# Editing a minibinder against methylated-DNA--[protein]-cysteine S-methyltransferase

The target is methylated-DNA--[protein]-cysteine S-methyltransferase: MTKKTEFEKAVLVATFKIPKGKVSTYKKIAEKIGRPRAYRAVGNALHKNPLAPVVPCHRVVKSDGGFGGERRGAESRRSLLEKEGIPTENGRVTISEDIVV

The starting binder is: NNSGGYLELSPAEEELVLFLLDAMSEALEEGDYEAYLEAIREIRRRMEEVPMSEELREFLEDGIRHIERLAEANR

Folding the sequences together gives this model.
Amino acid sequence: MTKKTEFEKAVLVATFKIPKGKVSTYKKIAEKIGRPRAYRAVGNALHKNPLAPVVPCHRVVKSDGGFGGERRGAESRRSLLEKEGIPTENGRVTISEDIVV
Amino acid sequence: NNSGGYLELSPAEEELVLFLLDAMSEALEEGDYEAYLEAIREIRRRMEEVPMSEELREFLEDGIRHIERLAEANR
């Protein structure tokens, strides 16, 4: 049985708090949990704990609006965001202060 | 001011969220119908014990619906 570290719990709770219609970034999640340099580790924690859509990891994107990982996974996450009303263009979220938390 | 962007949770509400995540993770490790049903029962029981905002309630109901779909897929 796999136990979650305190870091992983913090990432998952912070991600859980992202409301529908909003996104955040790996960098902002890292900053929010007090580990501002750990944005790669944030991505790893989300990948290791594939609890979407319960933990809405699809709402966490790169700072430029891009999606990490394999192309098919990125298309799936983009589709989920589009259904939630998030604007995308050229395979990227259109980053704006209105939607980024 | 963008302070209203994130879902705000009391300490009790955060513990409930962590409970849900642990229950779901354990159910996913077992991967069978009964494990998912047990997770749903425990989450619903805890939801009756913790006062919560409508926003959190909606999030938890969405989580339960997802677990129900997993349960049916592993029947």

Every structure and outcome here is computed by a predictive model, not measured.

## Leucine 7 to glutamine, histidine 66 to tyrosine

Before we order a binder with Gln7 and Tyr66, do these edits hurt? Yes, predicted binding suffers badly. In the starting design, binder Leu7 lies against target Lys17, their backbones hydrogen-bonded, while binder His66 meets the target's Ala52 to Val54 loop. The edited binder cannot be placed reliably, so contacts cannot tell us why. The start remains the incumbent, our best design so far.

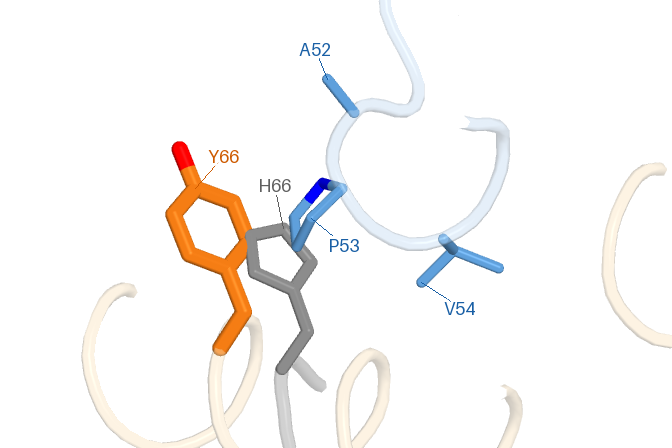
Histidine 66 to tyrosine near target Ala52, Pro53 and Val54, with the old side chain gray, the new one orange and target residues blue. Dashes in these pictures mark polar contacts in a single prediction; the description keeps to bonds found in a majority of the models.

## Tyrosine 6 to tryptophan, glutamate 14 to tryptophan

What happens when the binder carries tryptophan at both 6 and 14? Predicted binding deteriorates sharply. The incumbent's Tyr6, in a loop, rests against target Lys17, Lys32 and Val101, and its Glu14 forms a salt bridge with that same Lys17. The larger rings may not fit, but no dependable structure emerges to confirm it.

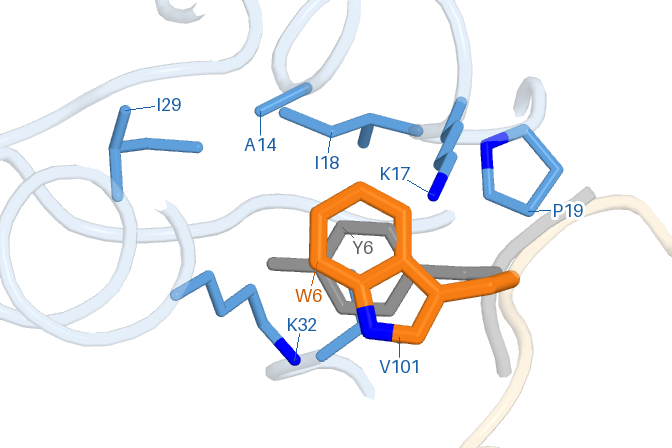
Tyrosine 6 to tryptophan near target Lys17, Lys32 and Val101.

## Tyrosine 6 to aspartate, glutamate 26 to isoleucine

Frankly, are Asp6 and Ile26 bad news for the binder? Yes, predicted binding suffers. The edits remove the binder's ring beside target Lys17 and Lys32, and its glutamate beside target Met1. An acid near lysines sounds attractive, but the new placement is too uncertain to show any pairing.

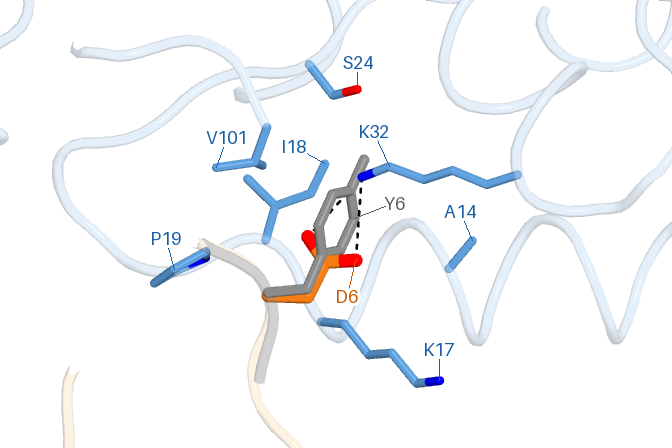
Tyrosine 6 to aspartate near target Lys17, Ser24, Lys32 and Val101.

## Glutamate 14 to tyrosine, histidine 66 to tyrosine

Does putting tyrosine at binder positions 14 and 66 sacrifice strength? No, predicted strength improves greatly, and this design becomes the incumbent. On binder helix 1, Tyr14 gives up the salt bridge to target Lys17 but stays against target Val13. On helix 3, Tyr66 loses the hydrogen bond to target Ala52 but still covers Pro53 and Val54. Binder Tyr6 also gains a hydrogen bond to the backbone of target Ala14, and binder Val17 reaches target Val13. Covering nonpolar surface may outweigh the lost polar bonds, though neither edit can take sole credit.

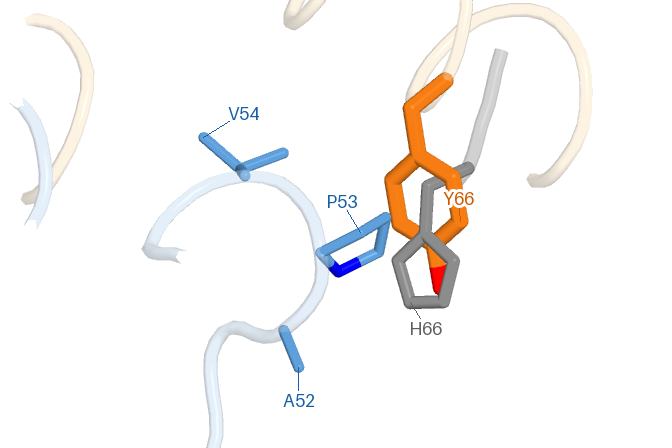
Histidine 66 to tyrosine beside target Ala52, Pro53 and Val54.

## Asparagine 2 to glutamine, phenylalanine 59 to isoleucine

May I ask whether Gln2 and Ile59 are bad news for the binder? No, they are good news: predicted binding improves, and both carry forward. Binder residue 2 has no lasting contact either way. Binder Phe59 spans target Phe16 through Pro19, whereas Ile59 meets only Phe16, which binder Leu60 now joins. The helix may settle differently, but the contacts do not clearly explain the gain.

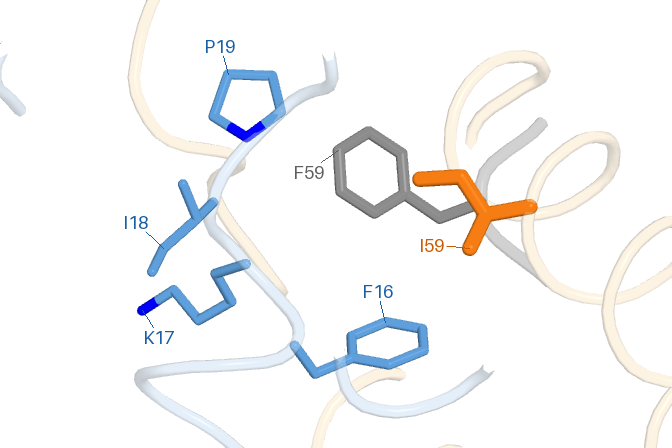
Phenylalanine 59 to isoleucine beside target Phe16, Lys17, Ile18 and Pro19.

## Serine 3 to proline, tyrosine 66 to histidine

Would a design with Pro3 and His66 bind any differently from the incumbent? No, predicted binding is essentially the same, and the incumbent stays. The binder loses only Ser3's glancing touch on target Lys22, and its His66 covers target Pro53 and Val54 as tyrosine does. Either ring seems to serve, which hints, without proving it, that binder Tyr14 matters more to the earlier large gain.

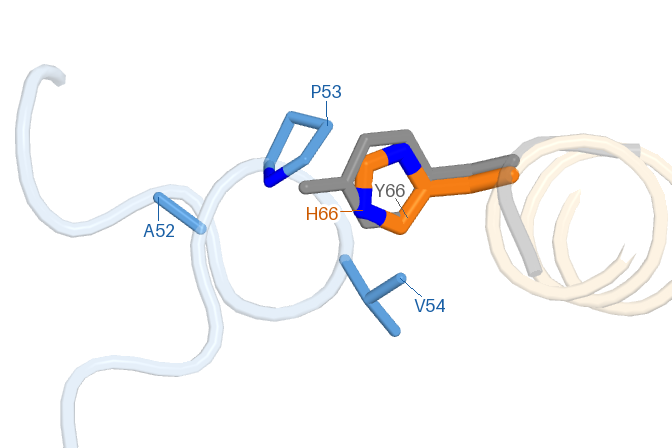
Tyrosine 66 to histidine beside target Ala52, Pro53 and Val54.

## Glutamine 2 to asparagine, leucine 7 to phenylalanine

Before Asn2 and Phe7 go on the order sheet, do they hurt the binder? Yes, predicted binding falls steeply. Binder Asn2 merely brushes the target. Binder Phe7 still lies against target Lys17 and hydrogen-bonds to it, but Leu7's backbone-to-backbone pairing is gone, and binder Tyr6 loses target Ile18. The ring plausibly pushes this loop out of alignment.

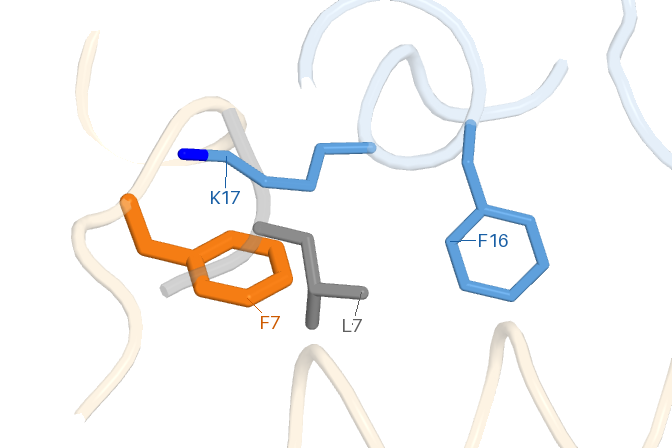
Leucine 7 to phenylalanine beside target Phe16 and Lys17.

## Tyrosine 6 to arginine, leucine 60 to alanine

What happens when the binder carries Arg6 and Ala60? Predicted binding deteriorates greatly. Binder Arg6 holds none of tyrosine's contacts, perhaps because its positive charge is unwelcome beside target Lys17 and Lys32. The binder's short Ala60 hardly reaches target Phe16, which leucine leans on. The whole binder shifts, and its Leu7 loses the backbone pairing.

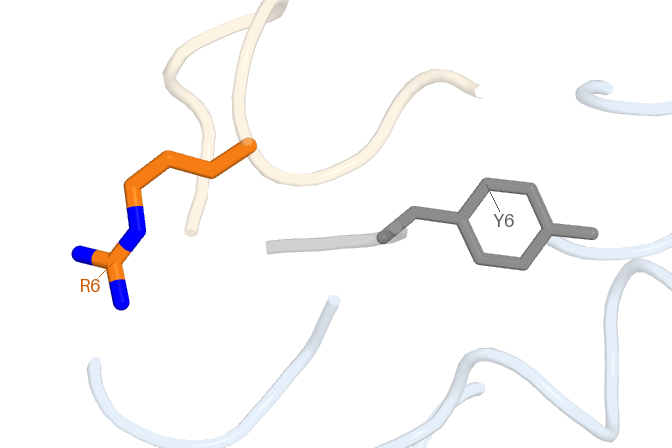
Tyrosine 6 to arginine, with the old binder laid onto the new pose and no target residue close enough to draw.

## Tyrosine 6 to glutamate, aspartate 32 to threonine

Honestly, are Glu6 and Thr32 bad news for the binder? Yes, predicted binding suffers heavily. Binder residue 32 makes no stable contact before or after. Binder Glu6 forms salt bridges with target Lys17 and Lys32, yet loses tyrosine's contacts with target Ala14, Ile18 and Val101. Charge pairing seems a poor substitute for a well-seated ring.

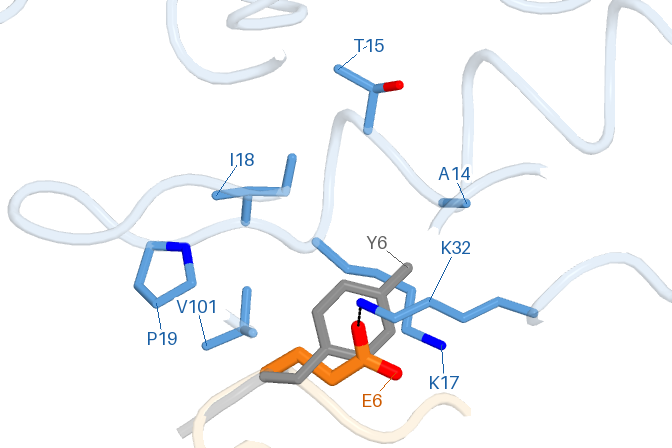
Tyrosine 6 to glutamate among target Ala14, Lys17, Ile18, Lys32 and Val101.

## Isoleucine 59 to phenylalanine, glycine 63 to alanine

Do Phe59 and Ala63 sacrifice the binder's strength? No, predicted strength improves, giving a new incumbent. Binder Phe59 again reaches beyond target Phe16 to Lys17, Ile18 and Pro19. Binder Ala63 sets a methyl group against target Val54, which glycine only grazes, and alanine generally favors helices too. Since an earlier design improves while dropping Phe59, alanine is a tempting explanation, but it is not tested alone.

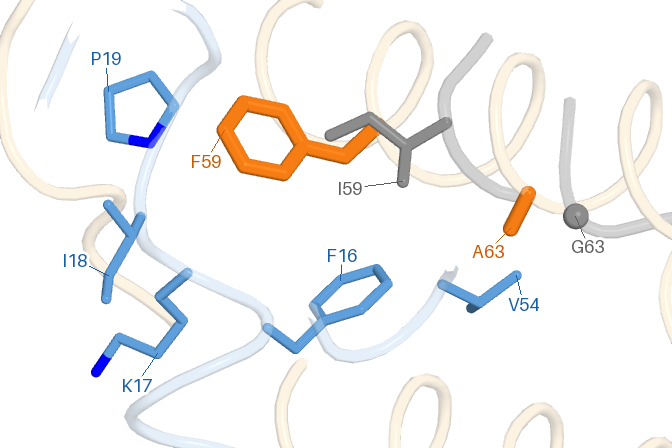
Isoleucine 59 to phenylalanine and glycine 63 to alanine, with target Phe16 through Pro19 and Val54.

## Leucine 9 to phenylalanine, leucine 56 to phenylalanine

Might I ask whether phenylalanine at binder positions 9 and 56 is bad news? Yes, very bad news for predicted binding. Binder Phe9 adds target Val13 and Phe16 to leucine's contact with Lys17, while binder Phe56 loses a faint touch on target Phe16. Meanwhile, binder Leu7 loses its backbone pairing, so the added bulk may come at a neighbor's expense.

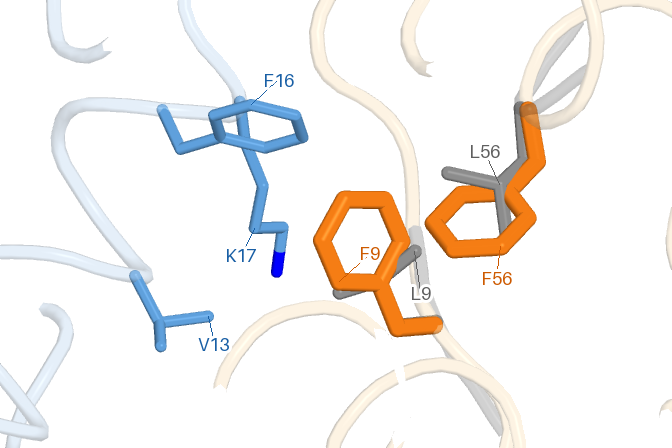
Leucine 9 to phenylalanine and leucine 56 to phenylalanine, with target Val13, Phe16 and Lys17.

## Tyrosine 6 to tryptophan, tyrosine 66 to phenylalanine

Would a design with Trp6 and Phe66 bind differently from the incumbent? Yes, far more weakly in the prediction. Binder Phe66 still covers target Pro53 and Val54. Binder Trp6 keeps most of tyrosine's neighbors but loses target Ala14, hydrogen bond included, and binder helix 1 loses contacts with target Met1 and Leu51. Tryptophan may be unable to mimic tyrosine's hydroxyl, although either edit could contribute.

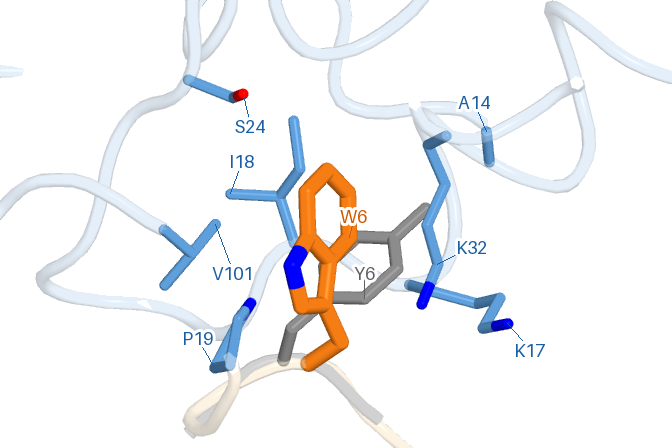
Tyrosine 6 to tryptophan among target Ala14, Lys17, Ile18, Lys32 and Val101.

## Leucine 9 to aspartate, tyrosine 14 to phenylalanine

Before we order Asp9 and Phe14, do they hurt the binder? Yes, predicted binding suffers severely. Binder Asp9 trades nonpolar contact with target Lys17 for a salt bridge, and binder Phe14 touches target Ala10 as well as Val13. Both look reasonable locally, but binder Tyr6 loses its hydrogen bond to target Ala14 and its hold on Ile18 and Val101, which may be the real cost.

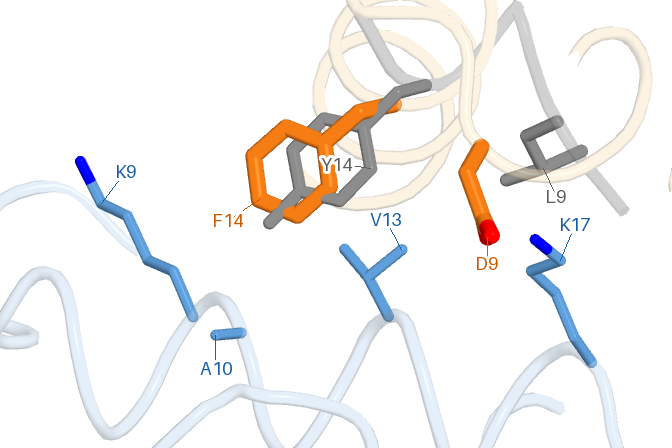
Tyrosine 14 to phenylalanine and leucine 9 to aspartate, with target Ala10, Val13 and Lys17.

## Leucine 7 to tyrosine, phenylalanine 59 to tyrosine

What happens when the binder carries tyrosine at 7 and 59? Predicted binding deteriorates markedly. Binder Tyr7, like phenylalanine there, stays beside target Lys17 without the backbone pairing. Binder Tyr59 keeps target Phe16 and hydrogen-bonds to the backbone of Val54, but leaves target Lys17 through Pro19. Either change could account for the drop.

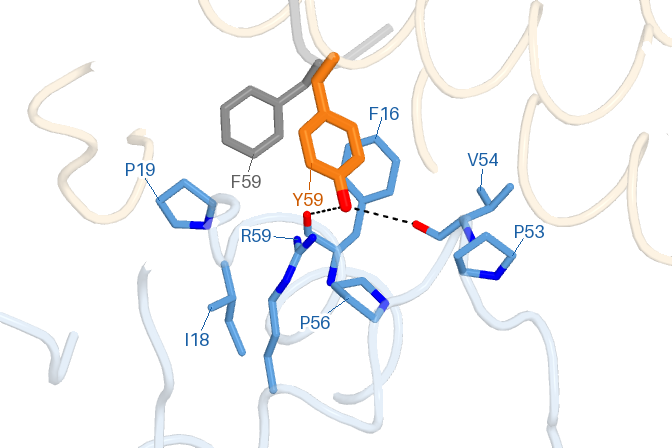
Phenylalanine 59 to tyrosine near target Phe16, Ile18, Pro19 and Val54.

## Tyrosine 6 to glutamate, tyrosine 66 to histidine

Put bluntly, are Glu6 and His66 bad news for the binder? Yes, predicted binding is much weaker. Binder His66 preserves the contacts with target Pro53 and Val54. Binder Glu6 again pairs with target Lys17 and Lys32 while losing Ala14 and Ile18. Because an earlier design tolerates His66, suspicion falls on the glutamate.

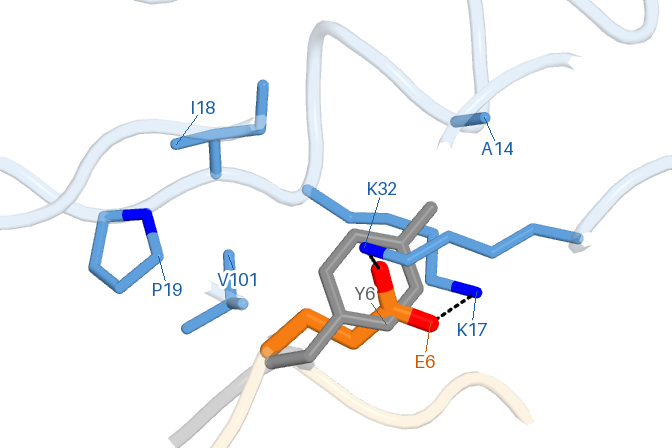
Tyrosine 6 to glutamate near target Ala14, Lys17, Lys32 and Val101.

## Leucine 18 to methionine, leucine 21 to phenylalanine

Do Met18 and Phe21 sacrifice the binder's strength? Yes, a great deal of predicted strength is lost. On the incumbent's helix 1, Leu18 meets target Lys9 and Val13, and binder Leu21 nestles among target Met1, Leu51 and Val55. Shape may matter here as well as greasiness, but there is no trustworthy new complex to inspect.

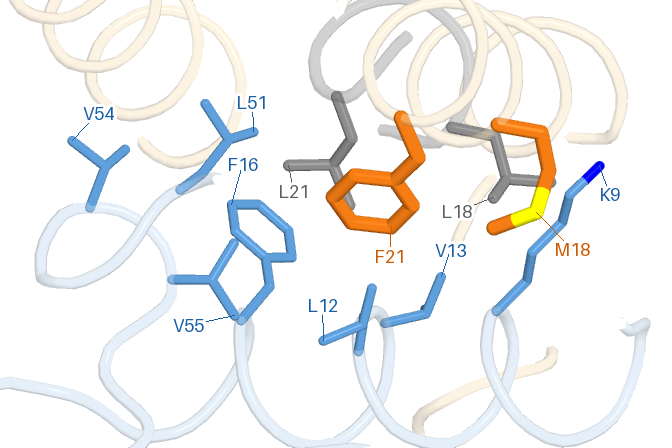
Leucine 21 to phenylalanine and leucine 18 to methionine, with target Lys9, Val13, Leu51 and Val55.

## Tyrosine 6 to glutamate, phenylalanine 59 to methionine

Could you tell me whether Glu6 and Met59 are bad news for the binder? Yes, predicted binding drops a long way. Binder Glu6 once more swaps the ring's broad contact for salt bridges to target Lys17 and Lys32, and binder Leu7 loses its backbone pairing. Binder Met59 reaches only target Phe16, but so does the tolerated isoleucine, making position 6 the likelier cause.

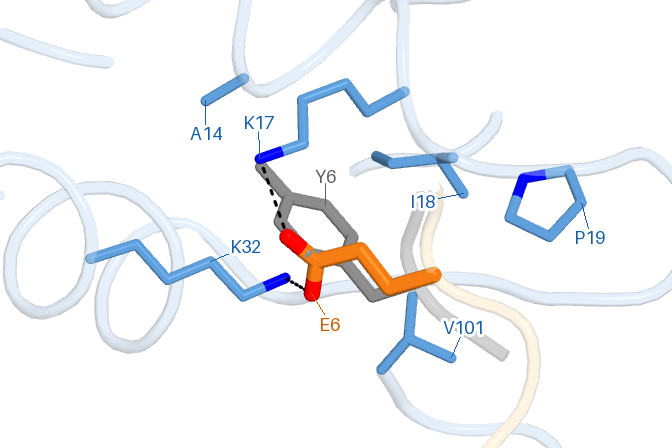
Tyrosine 6 to glutamate beside target Lys17, Ile18 and Lys32.

## Glycine 5 to methionine, leucine 21 to alanine

Would a design with Met5 and Ala21 bind differently from the incumbent? Yes, it is predicted to bind far more weakly. Binder Gly5 skims target Pro19 and Val101, where methionine might crowd the loop. Shortening binder Leu21 could leave a gap beside target Leu51 and Val55. With the new placement uncertain, both ideas remain inferences.

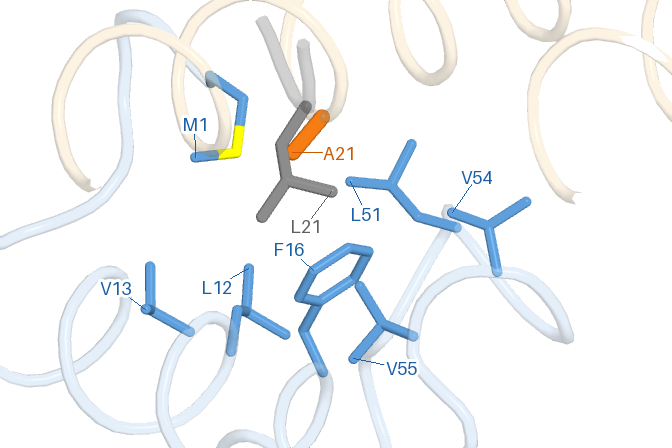
Leucine 21 to alanine, with the variant laid onto the earlier design's pose near target Met1, Leu51 and Val55.

## What does this target want from a binder?

The best design overall is the incumbent formed by isoleucine 59 to phenylalanine and glycine 63 to alanine: NQSGGYLELSPAEYELVLFLLDAMSEALEEGDYEAYLEAIREIRRRMEEVPMSEELREFLEDAIRYIERLAEANR

It differs from the start at Gln2, Tyr14, Ala63 and Tyr66. Its predicted binding is far better, and its interface is confidently modelled.

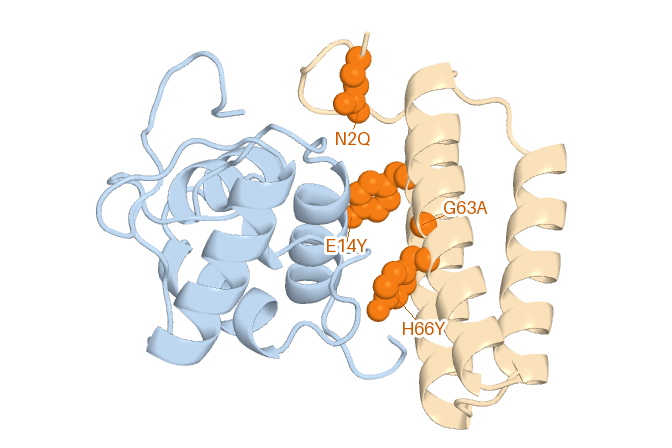
The final complex, with the target pale blue, the binder pale orange and side chains that differ from the start as orange spheres.

In the binder's opening loop, the predictions favor Tyr6, which hydrogen-bonds to the backbone of target Ala14 and lies among target Lys17, Ile18, Lys32 and Val101. They also favor leucines at binder positions 7 and 9, with Leu7 paired backbone to backbone with target Lys17.

Along the helices, they favor well-fitted nonpolar contact. Binder Tyr14, Val17 and Leu18 surround target Val13, while binder Leu21 and Met24 cover target Leu51, Val54 and Val55. Binder Phe59 and Leu60 meet target Phe16, with isoleucine also workable at 59. Binder Ala63 sits against target Val54, and tyrosine or histidine at binder position 66 covers target Pro53 and Val54.

The predictions disfavor designs with charge or tryptophan at binder position 6, with rings or polar replacements at 7 and 9, or with a larger or smaller residue at 21. Because the edits come in pairs, each preference is an inference. Across them, an added salt bridge or a bigger ring does not appear to repay disturbing the binder's Tyr6 and Leu7.